Substitutions in an antibody Fv against formate dehydrogenase

The target is formate dehydrogenase from Gammaproteobacteria, possibly a single domain of it: MSHRTQNLIKMINQIADHTPLKDGDEKAAEVVAAHIQKFWAQPMRADIKHYLETDGSELNVLAAKAVRLL

The starting Fv, with its heavy chain (HC) and light chain (LC) each numbered sequentially: VH: QVQLQQSGAELMKPGASVKISCKATGYTITDYPMEWVKQRPGHGLEWIGEIFLQFDIINYNEKFKGKATFTADTSSNTAYMQLSSLTSEDSAVYYCARSLDPYDGDMAYWGQGTSVTVSS VL: DIKMTQSPSSMYASLGERVTITCKASQDISYFFSWFQQKPGKSPKTLIYRIPNLIDGVPSRFSGSGSGQDYSLTISSLEYEDMGIYYCLQDYGQPDTFGSGTKLEIK

Co-folded model of the target and the binder:
């Protein structure tokens, strides 16, 4: 796994960890996905999607849900 | 436009600590990883590690754990590297560097370097 | 750590000559690879990143190629200002690692 993918995993897990769950998991995943759509460049989004498709094991549950919405 | 301005040369005694600064202009240091690199005469280049403030990511080359510590002051847009327990092996030129985007490790922008000399 | 084996360690070449230097990684690094130039007393200057991308402002006589473990830098027609030491870097694996350098001198 590349150094760049490792950093992306840490980044999205942190975003997910700081996203409130009070409105349910699906809404929280939408918030995380919206952040990534707005602030991550296309190569970053492509890399994290590929990681989920081939492994995904280091993504926390909310982060993985968010990546599926990309 | 993006510039990295490092602190001046340091002459240090063995066992001391030194803190090297890297002031960024043209961007906000929280938005990109900052890379740190060591160059000894005749020994090429070594990656010390990186700090990405926005995400609290700090990655050290295992070789430099316990030797180097990364910090930053966002109000002055300045990154720092402290080297502890200095020996002659720490005599080198040290660089800060930044990549073109937060994903790449290409080190497209370099500071001018800081020479550290550890006397006996 | 991923080892970067750079060759040659030094070379002489003539003005206008085509020059190729190489870097071999100890494993597949999937284009996470950059070339740098350093002149005496100066900071390194990035020429090529994530093969084969040329940094803006770098002359088009410089090109990078390769895949997997094997990468090269080519200068299509050597000019006097191209003298210096060239380094490769992989940023696929942590720690990032540099090659040992190629000193290029013009004869």
């Amino acid at each position: 796994m590349s150094h760049r993918t490792q950093n992306l995993i840490k980044m999205i897990n942190q975003i997910a960890d700081h996203t409130p769950l009070k409105d349910g998991d699906e809404k929280a995943a939408e918030v995380v996905a919206a952040h990534i759509q707005k602030f991550w460049a296309q190569p970053m989004r492509a890399d994290i999607k590929h990681y989920l498709e081939t492994d995904g094991s280091e993504l926390n549950v909310l982060a993985a849900k968010a990546v599926r919405l990309l | 436009q993006v510039q990295l301005q490092q602190s001046g040369a340091e002459l240090m005694k063995p066992g001391a600590s030194v803190k090297i600064s890297c002031k960024a202009t043209g961007y906000t240091i929280t938005d990109y990883p900052m890379e740190w690199v060591k160059q000894r005469p005749g020994h090429g280049l070594e990656w010390i590690g990186e700090i990405f403030l926005q995400f609290d990511i700090i990655n050290y080359n295992e070789k430099f754990k316990g030797k180097a510590t990364f910090t930053a002051d966002t109000s002055s847009n300045t990154a720092y590297m402290q080297l502890s327990s200095l020996t002659s092996e720490d005599s080198a030129v040290y660089y800060c560097a930044r990549s073109l985007d937060p994903y790449d490790g290409d080190m497209a922008y370099w500071g001018q370097g800081t020479s550290v000399t550890v006397s006996s | 750590d991923i080892k970067m084996t750079q060759s040659p360690s030094s070379m002489y070449a003539s003005l206008g000559e085509r020059v190729t230097i190489t870097c071999k990684a100890s494993q597949d690094i999937s284009y996470f690879f950059s070339w740098f130039q350093q002149k005496p007393g100066k900071s390194p200057k990035t020429l090529i990143y994530r093969i084969p991308n040329l940094i803006d402002g770098v002359p088009s006589r410089f090109s990078g190629s390769g895949s997997g473990q094997d990468y090269s830098l080519t200068i299509s027609s050597l000019e006097y200002e191209d003298m210096g030491i060239y380094y490769c870097l992989q940023d696929y694996g942590q720690p990032d690692t540099f090659g040992s350098g190629t000193k290029l001198e013009i004869k």

All structures and outcomes described here are computed predictions, and none comes from an experiment.

Mutant 1. HC Ser99 to Asp, HC Pro102 to Tyr and LC Tyr92 to Ala together rank higher than the starting design, which the model cannot place reliably on the target. In CDR-H3, HC Asp99 forms a salt bridge with target Arg4, while HC Tyr102 hydrogen-bonds to the backbone of target Phe39 and rests against Met44. In CDR-L3, LC Ala92 makes a backbone-to-backbone hydrogen bond with target Ser2, which a small side chain may make easier. The gain cannot be divided among the substitutions, and all three go into the template, the best design so far.

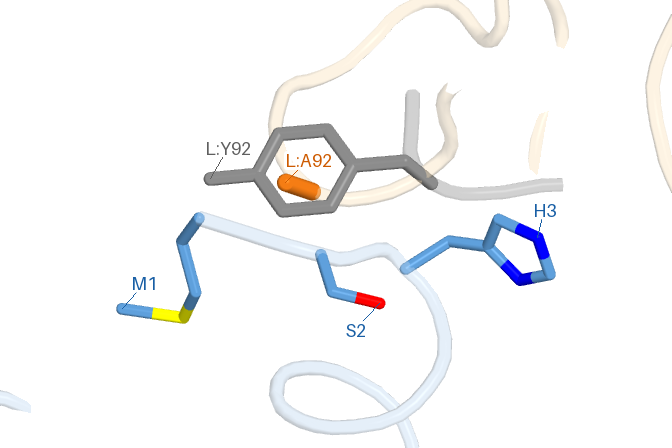
LC Tyr92 to Ala near target Met1, Ser2 and His3, with the old side chain in gray, the new one in orange and the target in blue. Each close-up shows one of several predicted models, with close polar atoms joined by dashes; the text goes by what most predictions agree on, which may be fewer bonds.

Mutant 2. With HC Asn59 to His and HC Asp101 to Phe, the modelled interaction gets stronger. In CDR-H2, HC Asn59 hydrogen-bonds to target Asn7 and Lys10; histidine keeps the bond to Asn7, gives up Lys10 and lays its ring against target His3 and Gln6. HC Asp101 has no lasting contact, whereas phenylalanine sits among target Arg4, Leu8, Pro43, Met44 and Asp47. This partly nonpolar patch plausibly suits an aromatic ring better than a carboxylate, though neither substitution is tested alone.

Nearby, HC Tyr102 gains a hydrogen bond to target Asn7, the backbone bond of HC Phe55 moves from target Gln14 to Lys10, and LC Phe32 reaches target His50. HC Tyr103 loses its hold on target Arg4. Both substitutions are carried forward.

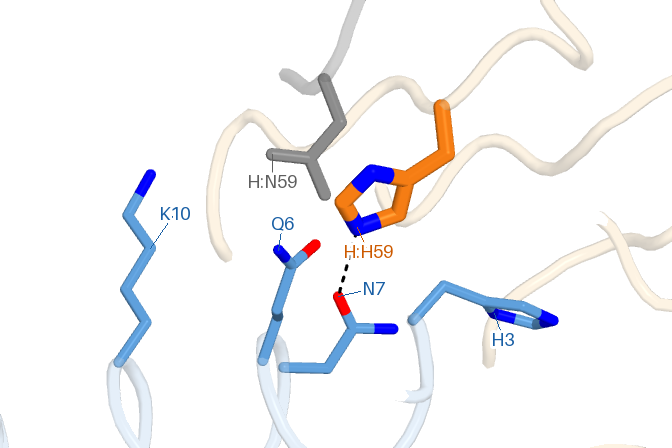
HC Asn59 to His, with target His3, Gln6, Asn7 and Lys10.

Mutant 3. HC Glu50 to Ser with HC Phe55 to Gln is strongly disfavored by the calculation. In the template, HC Glu50 lies against target His3 and hydrogen-bonds to it and to Asn7, while HC Phe55 covers target Met11 and Gln14 and has a backbone bond to Lys10. Serine is probably too short to reach the partners of glutamate, and glutamine offers methionine less nonpolar surface than a ring does. The mutant has no dependable binding mode, so these reasons are inferred from the template, which stays unchanged.

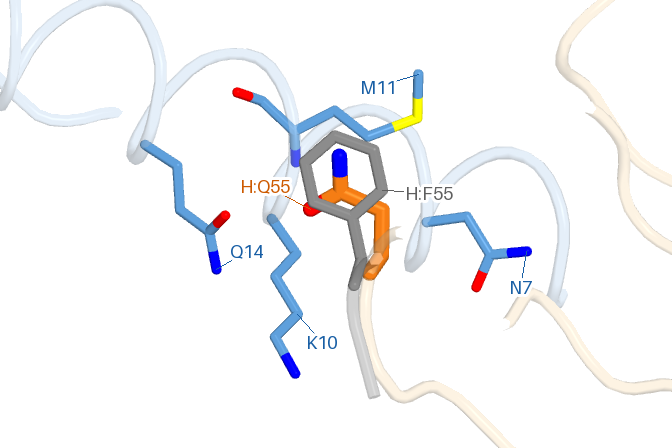
HC Phe55 to Gln, overlaid on the template pose, with target Asn7, Lys10, Met11 and Gln14.

Mutant 4. The pair LC Arg50 to Phe and LC Asp91 to Asn ranks far lower, and its position on the target is uncertain. LC Arg50, in CDR-L2, sits close to the like charge of target Arg4, so removing it could relieve some repulsion. However, LC Asp91 forms a salt bridge with that same arginine, as well as a backbone bond to target Ser2, and neutral asparagine cannot keep the bridge. The lost charge pair is a plausible cause, although LC Arg50 may also matter. Neither substitution is kept.

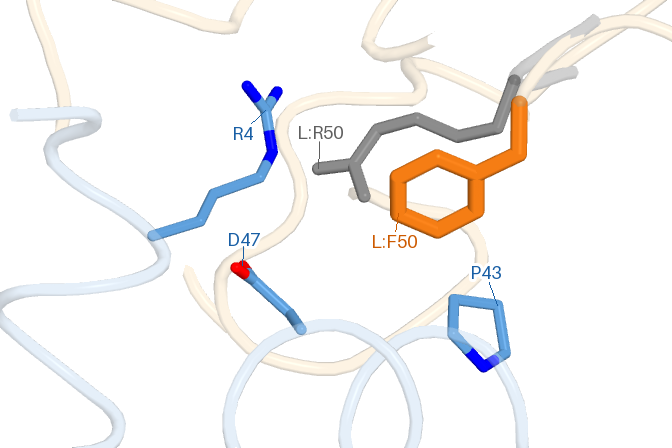
LC Arg50 to Phe, overlaid on the template pose, with target Arg4, Pro43 and Asp47.

Mutant 5. Combining HC His59 to Arg, HC Tyr103 to Leu and LC Ala92 to Tyr is predicted to be highly deleterious. No reliable complex emerges. Arginine replaces a compact ring fitted against target His3, Gln6 and Asn7 with a long cation, close to an already basic helix. Tyrosine at LC 92 restores the bulk of the starting design where alanine bonds to the backbone of target Ser2. HC Tyr103 only grazes target Ala41, so it has little direct contact to lose. The template is retained, and no single substitution can be blamed.

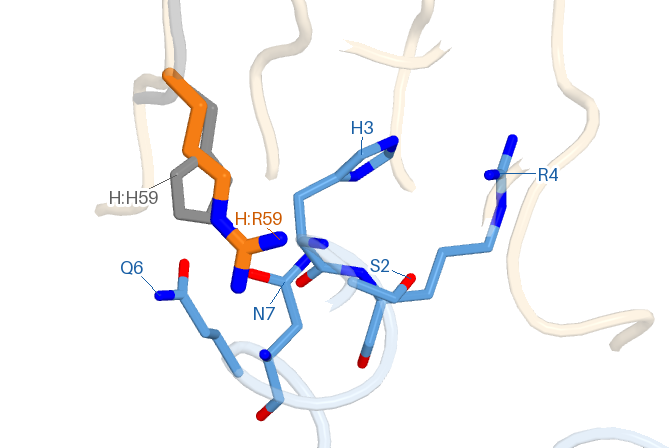
HC His59 to Arg, overlaid on the template pose, with target Ser2, His3, Arg4, Gln6 and Asn7.

Mutant 6. HC Glu35 to Arg, HC Asp56 to Gln and HC Asp99 to Glu give a design that is far inferior by the score and cannot be placed with confidence. HC Glu35, in CDR-H1, and HC Asp56 make only marginal contact with target His3 and Lys10, respectively. Replacing them nonetheless removes negative charge facing a basic stretch of the target, and arginine adds positive charge. Glutamate at HC 99 keeps its charge, but the extra methylene could misalign the salt bridge with target Arg4. All three are discarded.

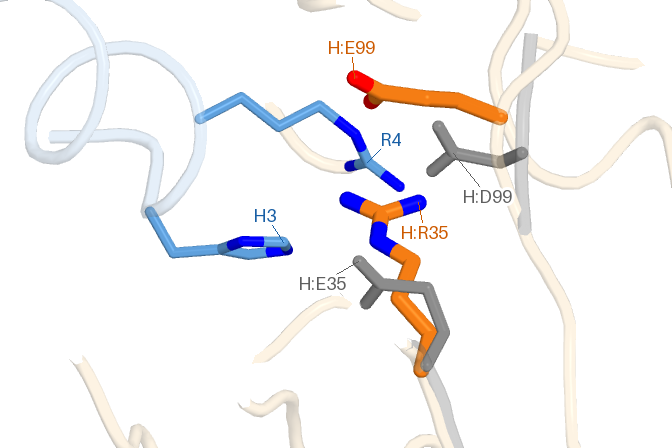
HC Glu35 to Arg and HC Asp99 to Glu, overlaid on the template pose, with target His3 and Arg4.

Mutant 7. LC Asp96 to Asn, on its own, makes the modelled interaction much weaker. This CDR-L3 aspartate hydrogen-bonds to target His3 and forms a salt bridge with Arg4; with asparagine, the model no longer settles on a binding mode. The two side chains are almost the same size and shape, which points to the negative charge as the feature that matters. The template keeps aspartate.

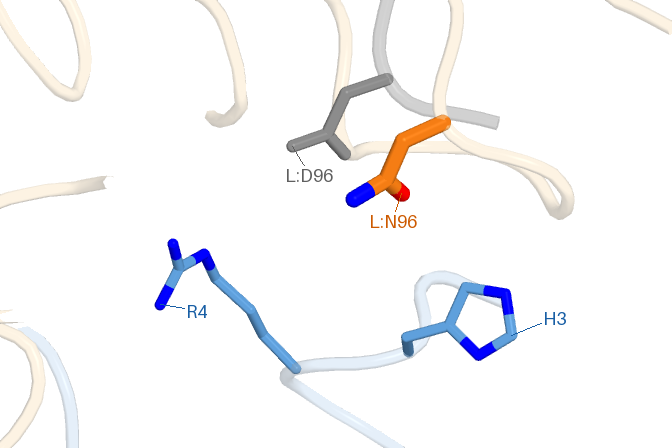
LC Asp96 to Asn, with target His3 and Arg4.

Mutant 8. HC Asp104 to Tyr plus LC Gly93 to Ala ranks far below the template and yields no trustworthy pose. Both original residues are peripheral, with HC Asp104 brushing target Ala41 and LC Gly93 brushing target Met1 and Ser2. Such light contacts do not explain so large a drop. Crowding by tyrosine or a change in loop shape is possible, and the pair is dropped.

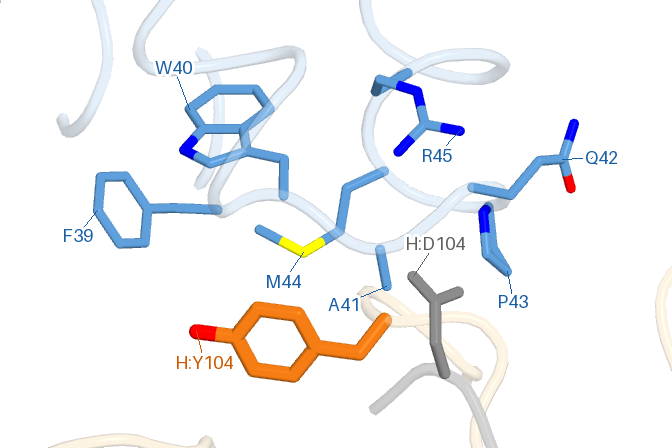
HC Asp104 to Tyr, overlaid on the template pose, with target Phe39 through Arg45.

Mutant 9. The calculation disfavors HC Asp56 to Glu with LC Gly93 to His. HC Glu56 makes a backbone hydrogen bond with target Lys10, which aspartate only skims, and LC His93 stays as loosely associated with target Met1 and Ser2 as glycine. The losses lie elsewhere: HC Phe101 leaves target Pro43, HC Tyr102 loses its bond to target Asn7, and LC Phe32 leaves target His50. A small shift of the whole Fv may cost more than the new bond returns. The template stands.

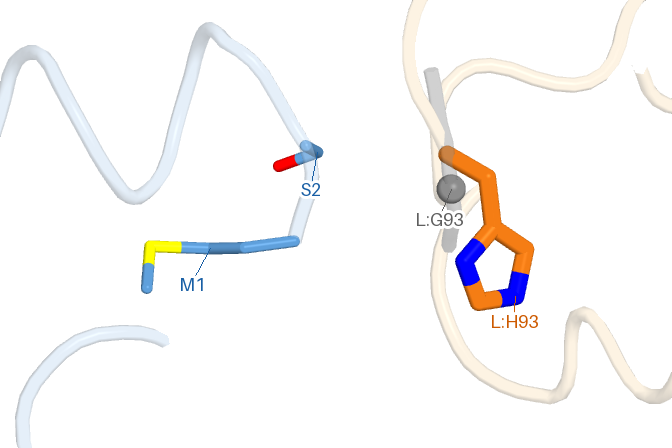
LC Gly93 to His, with target Met1 and Ser2.

Mutant 10. HC Tyr103 to Ser, as a single substitution, is predicted to be beneficial. Tyrosine makes only glancing contact with target Ala41, and serine does much the same with Ala41 and Pro43, so the contacts do not account for the gain. A small polar residue may simply be easier to accommodate in CDR-H3 than a large ring with little to do. Serine enters the template.

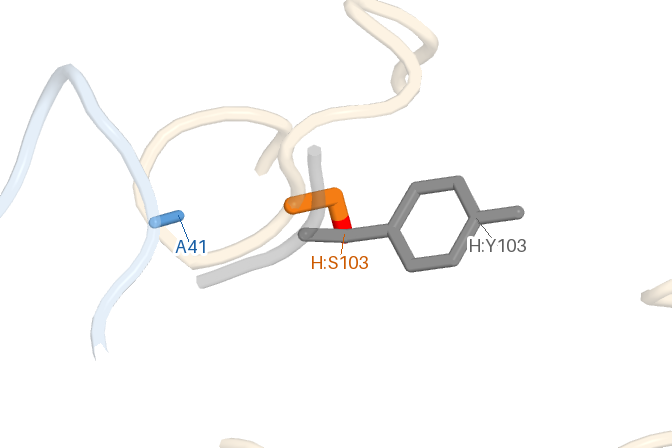
HC Tyr103 to Ser, with target Ala41.

Mutant 11. LC Gly93 to Ser together with LC Gln94 to Glu is superior by the score. LC Ser93 touches target Met1 and Ser2 only lightly. LC Glu94, like glutamine, lies against target His3 and hydrogen-bonds to Gln6, and its bond to the Met1 backbone now comes from its own backbone. Added negative charge may suit this basic end of the target, but its effect is not separated from that of serine.

The gain comes despite some losses. LC Tyr31 no longer rests against target Asp47, LC Phe32 and LC Asp91 lose contacts with target Ser2, and LC Arg50 is again close to target Arg4. Both substitutions join the template.

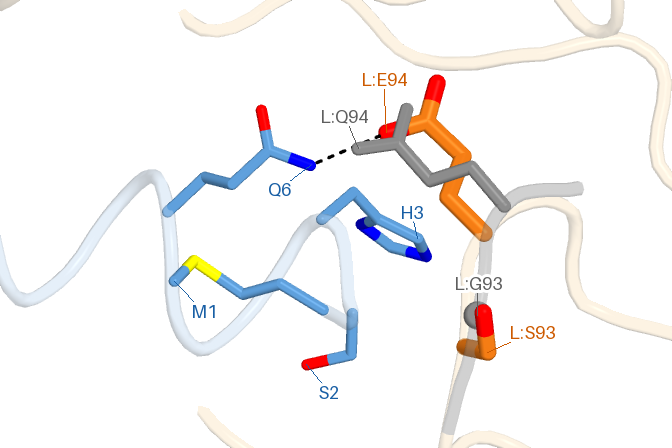
LC Gln94 to Glu and LC Gly93 to Ser, with target Met1, Ser2, His3 and Gln6.

Mutant 12. Introducing HC Phe52 to Leu and HC Leu53 to Pro weakens the modelled interaction. The ring of HC Phe52 lies against target Met11, and the smaller leucine makes no lasting contact. HC 53 does not engage the target as either leucine or proline, so any effect there is probably through the shape of CDR-H2. The lost methionine contact is the simplest explanation, and the template is unchanged.

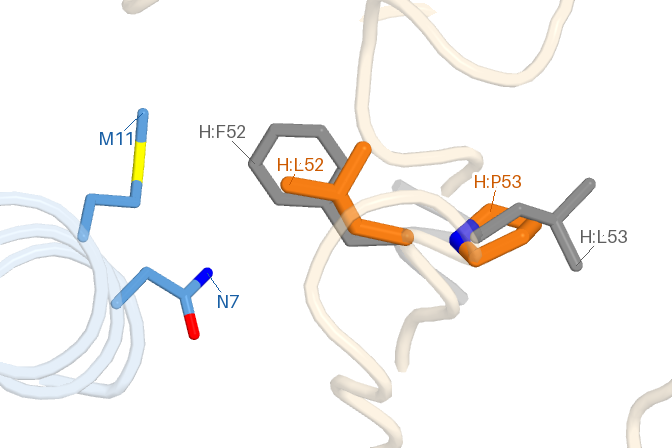
HC Phe52 to Leu and HC Leu53 to Pro, with target Asn7 and Met11.

Mutant 13. HC Phe52 to Leu, LC Ser30 to Phe and LC Ile51 to Ala together rank much lower. Leucine again fails to hold target Met11. In CDR-L1, LC Ser30 grazes target His50, but the larger phenylalanine finds no stable partner, and neighboring LC Phe32 also loses His50. LC 51 has no persistent target contact before or after. Contact thus thins on both chains, and none of the substitutions is adopted.

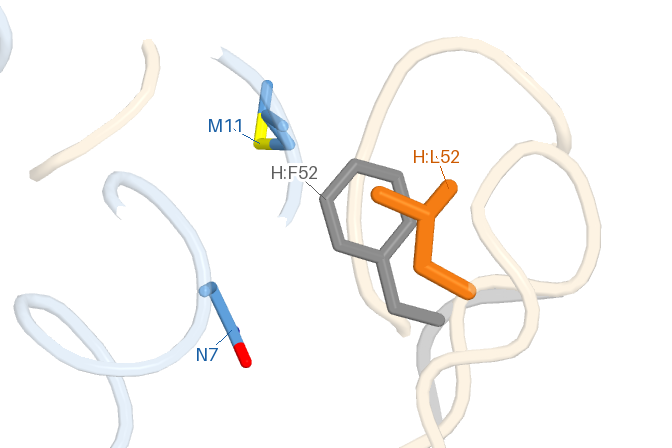
HC Phe52 to Leu, with target Asn7 and Met11.

Mutant 14. HC His59 to Asn with LC Pro95 to His is inferior by the score. Asparagine keeps the hydrogen bond to target Asn7 but loses the contacts the ring makes with target His3 and Gln6. LC 95 does not engage the target in either form, though removing proline could loosen CDR-L3. Backbone bonds appear from HC Asp56 to target Lys10 and from LC Asp91 to target Ser2, and LC Arg50 moves away from target Arg4, but these do not compensate. The result is consistent with a preference for histidine at HC 59 without isolating it, and the template is kept.

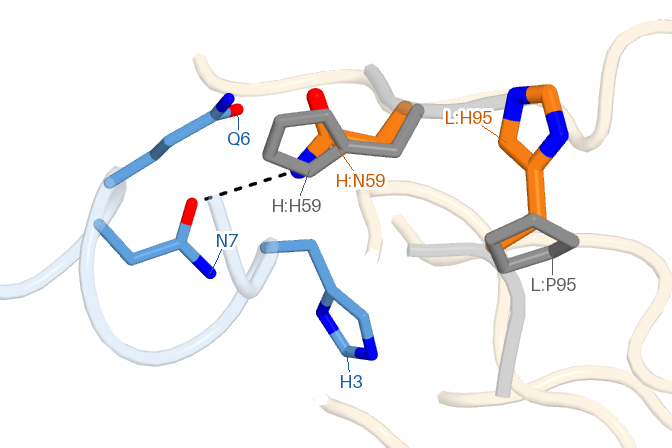
HC His59 to Asn and LC Pro95 to His, with target His3, Gln6 and Asn7.

Mutant 15. HC Phe52 to Leu alone is predicted to be strongly deleterious. Besides the contact with target Met11, the design loses those of HC Phe55 and HC Ile57 with target Lys10 and that of LC Phe32 with target His50, while HC Asp56 gains a backbone bond to Lys10. The ring therefore seems to help seat CDR-H2 on the helix. This substitution could account for the declines in mutants 12 and 13, although the contacts do not show why the drop is milder alongside HC Pro53. Phenylalanine stays.

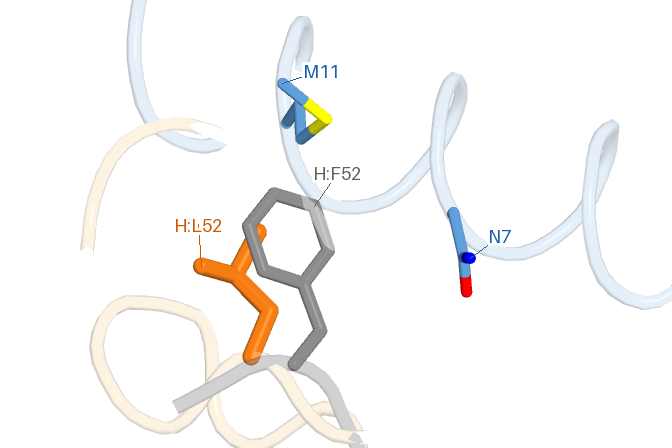
HC Phe52 to Leu, with target Asn7 and Met11.

The best design overall is mutant 11, which ranks far higher than the start and has a confidently predicted interface. It carries His59, Asp99, Phe101, Tyr102 and Ser103 in the HC, and Ala92, Ser93 and Glu94 in the LC.

Its sequence is: VH: QVQLQQSGAELMKPGASVKISCKATGYTITDYPMEWVKQRPGHGLEWIGEIFLQFDIIHYNEKFKGKATFTADTSSNTAYMQLSSLTSEDSAVYYCARDLFYSDGDMAYWGQGTSVTVSS VL: DIKMTQSPSSMYASLGERVTITCKASQDISYFFSWFQQKPGKSPKTLIYRIPNLIDGVPSRFSGSGSGQDYSLTISSLEYEDMGIYYCLQDASEPDTFGSGTKLEIK

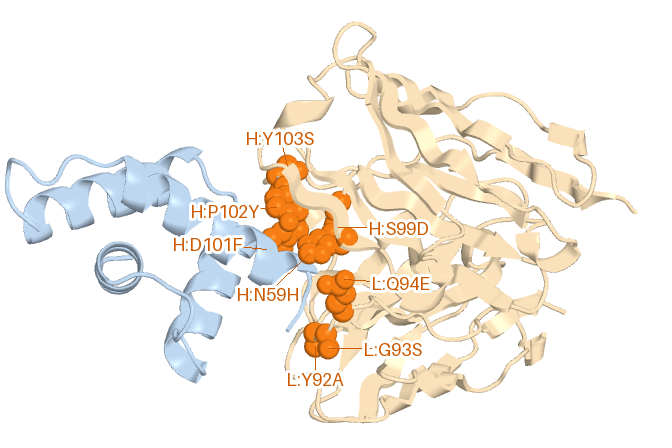
The final complex, with the target in pale blue, the binder in pale orange and the side chains that differ from the start as orange spheres.

Above all, the predictions favor a binder that surrounds the target's N-terminal residues with acidic side chains. HC Asp99, LC Asp91 and LC Asp96 form salt bridges with target Arg4, and the case for charge is clearest at LC 96. Target His3 is enclosed by HC Trp47, HC Glu50, HC His59, LC Glu94 and LC Asp96, with HC Glu50 and HC His59 also bonding to target Asn7. A small residue at LC 92 appears to suit the backbone pairing of CDR-L3 with target Met1 and Ser2.

On the nonpolar surfaces, the calculation favors aromatic rings: HC Phe52 and HC Phe55 against target Met11, HC Phe101 among target Leu8, Pro43 and Met44, and HC Tyr102 against Met44. LC Tyr31 and LC Phe32 cover target His50. LC Arg50, despite being near target Arg4, forms a salt bridge with target Asp47 in the final model.

The clearest things to avoid are neutralizing LC Asp96 and shrinking HC Phe52 to leucine, and serine is preferred to tyrosine at HC 103. Evidence from combined substitutions also argues, less firmly, against removing the other acids around target His3 and Arg4, adding arginine near them, or putting bulky rings at LC 92 and HC 104.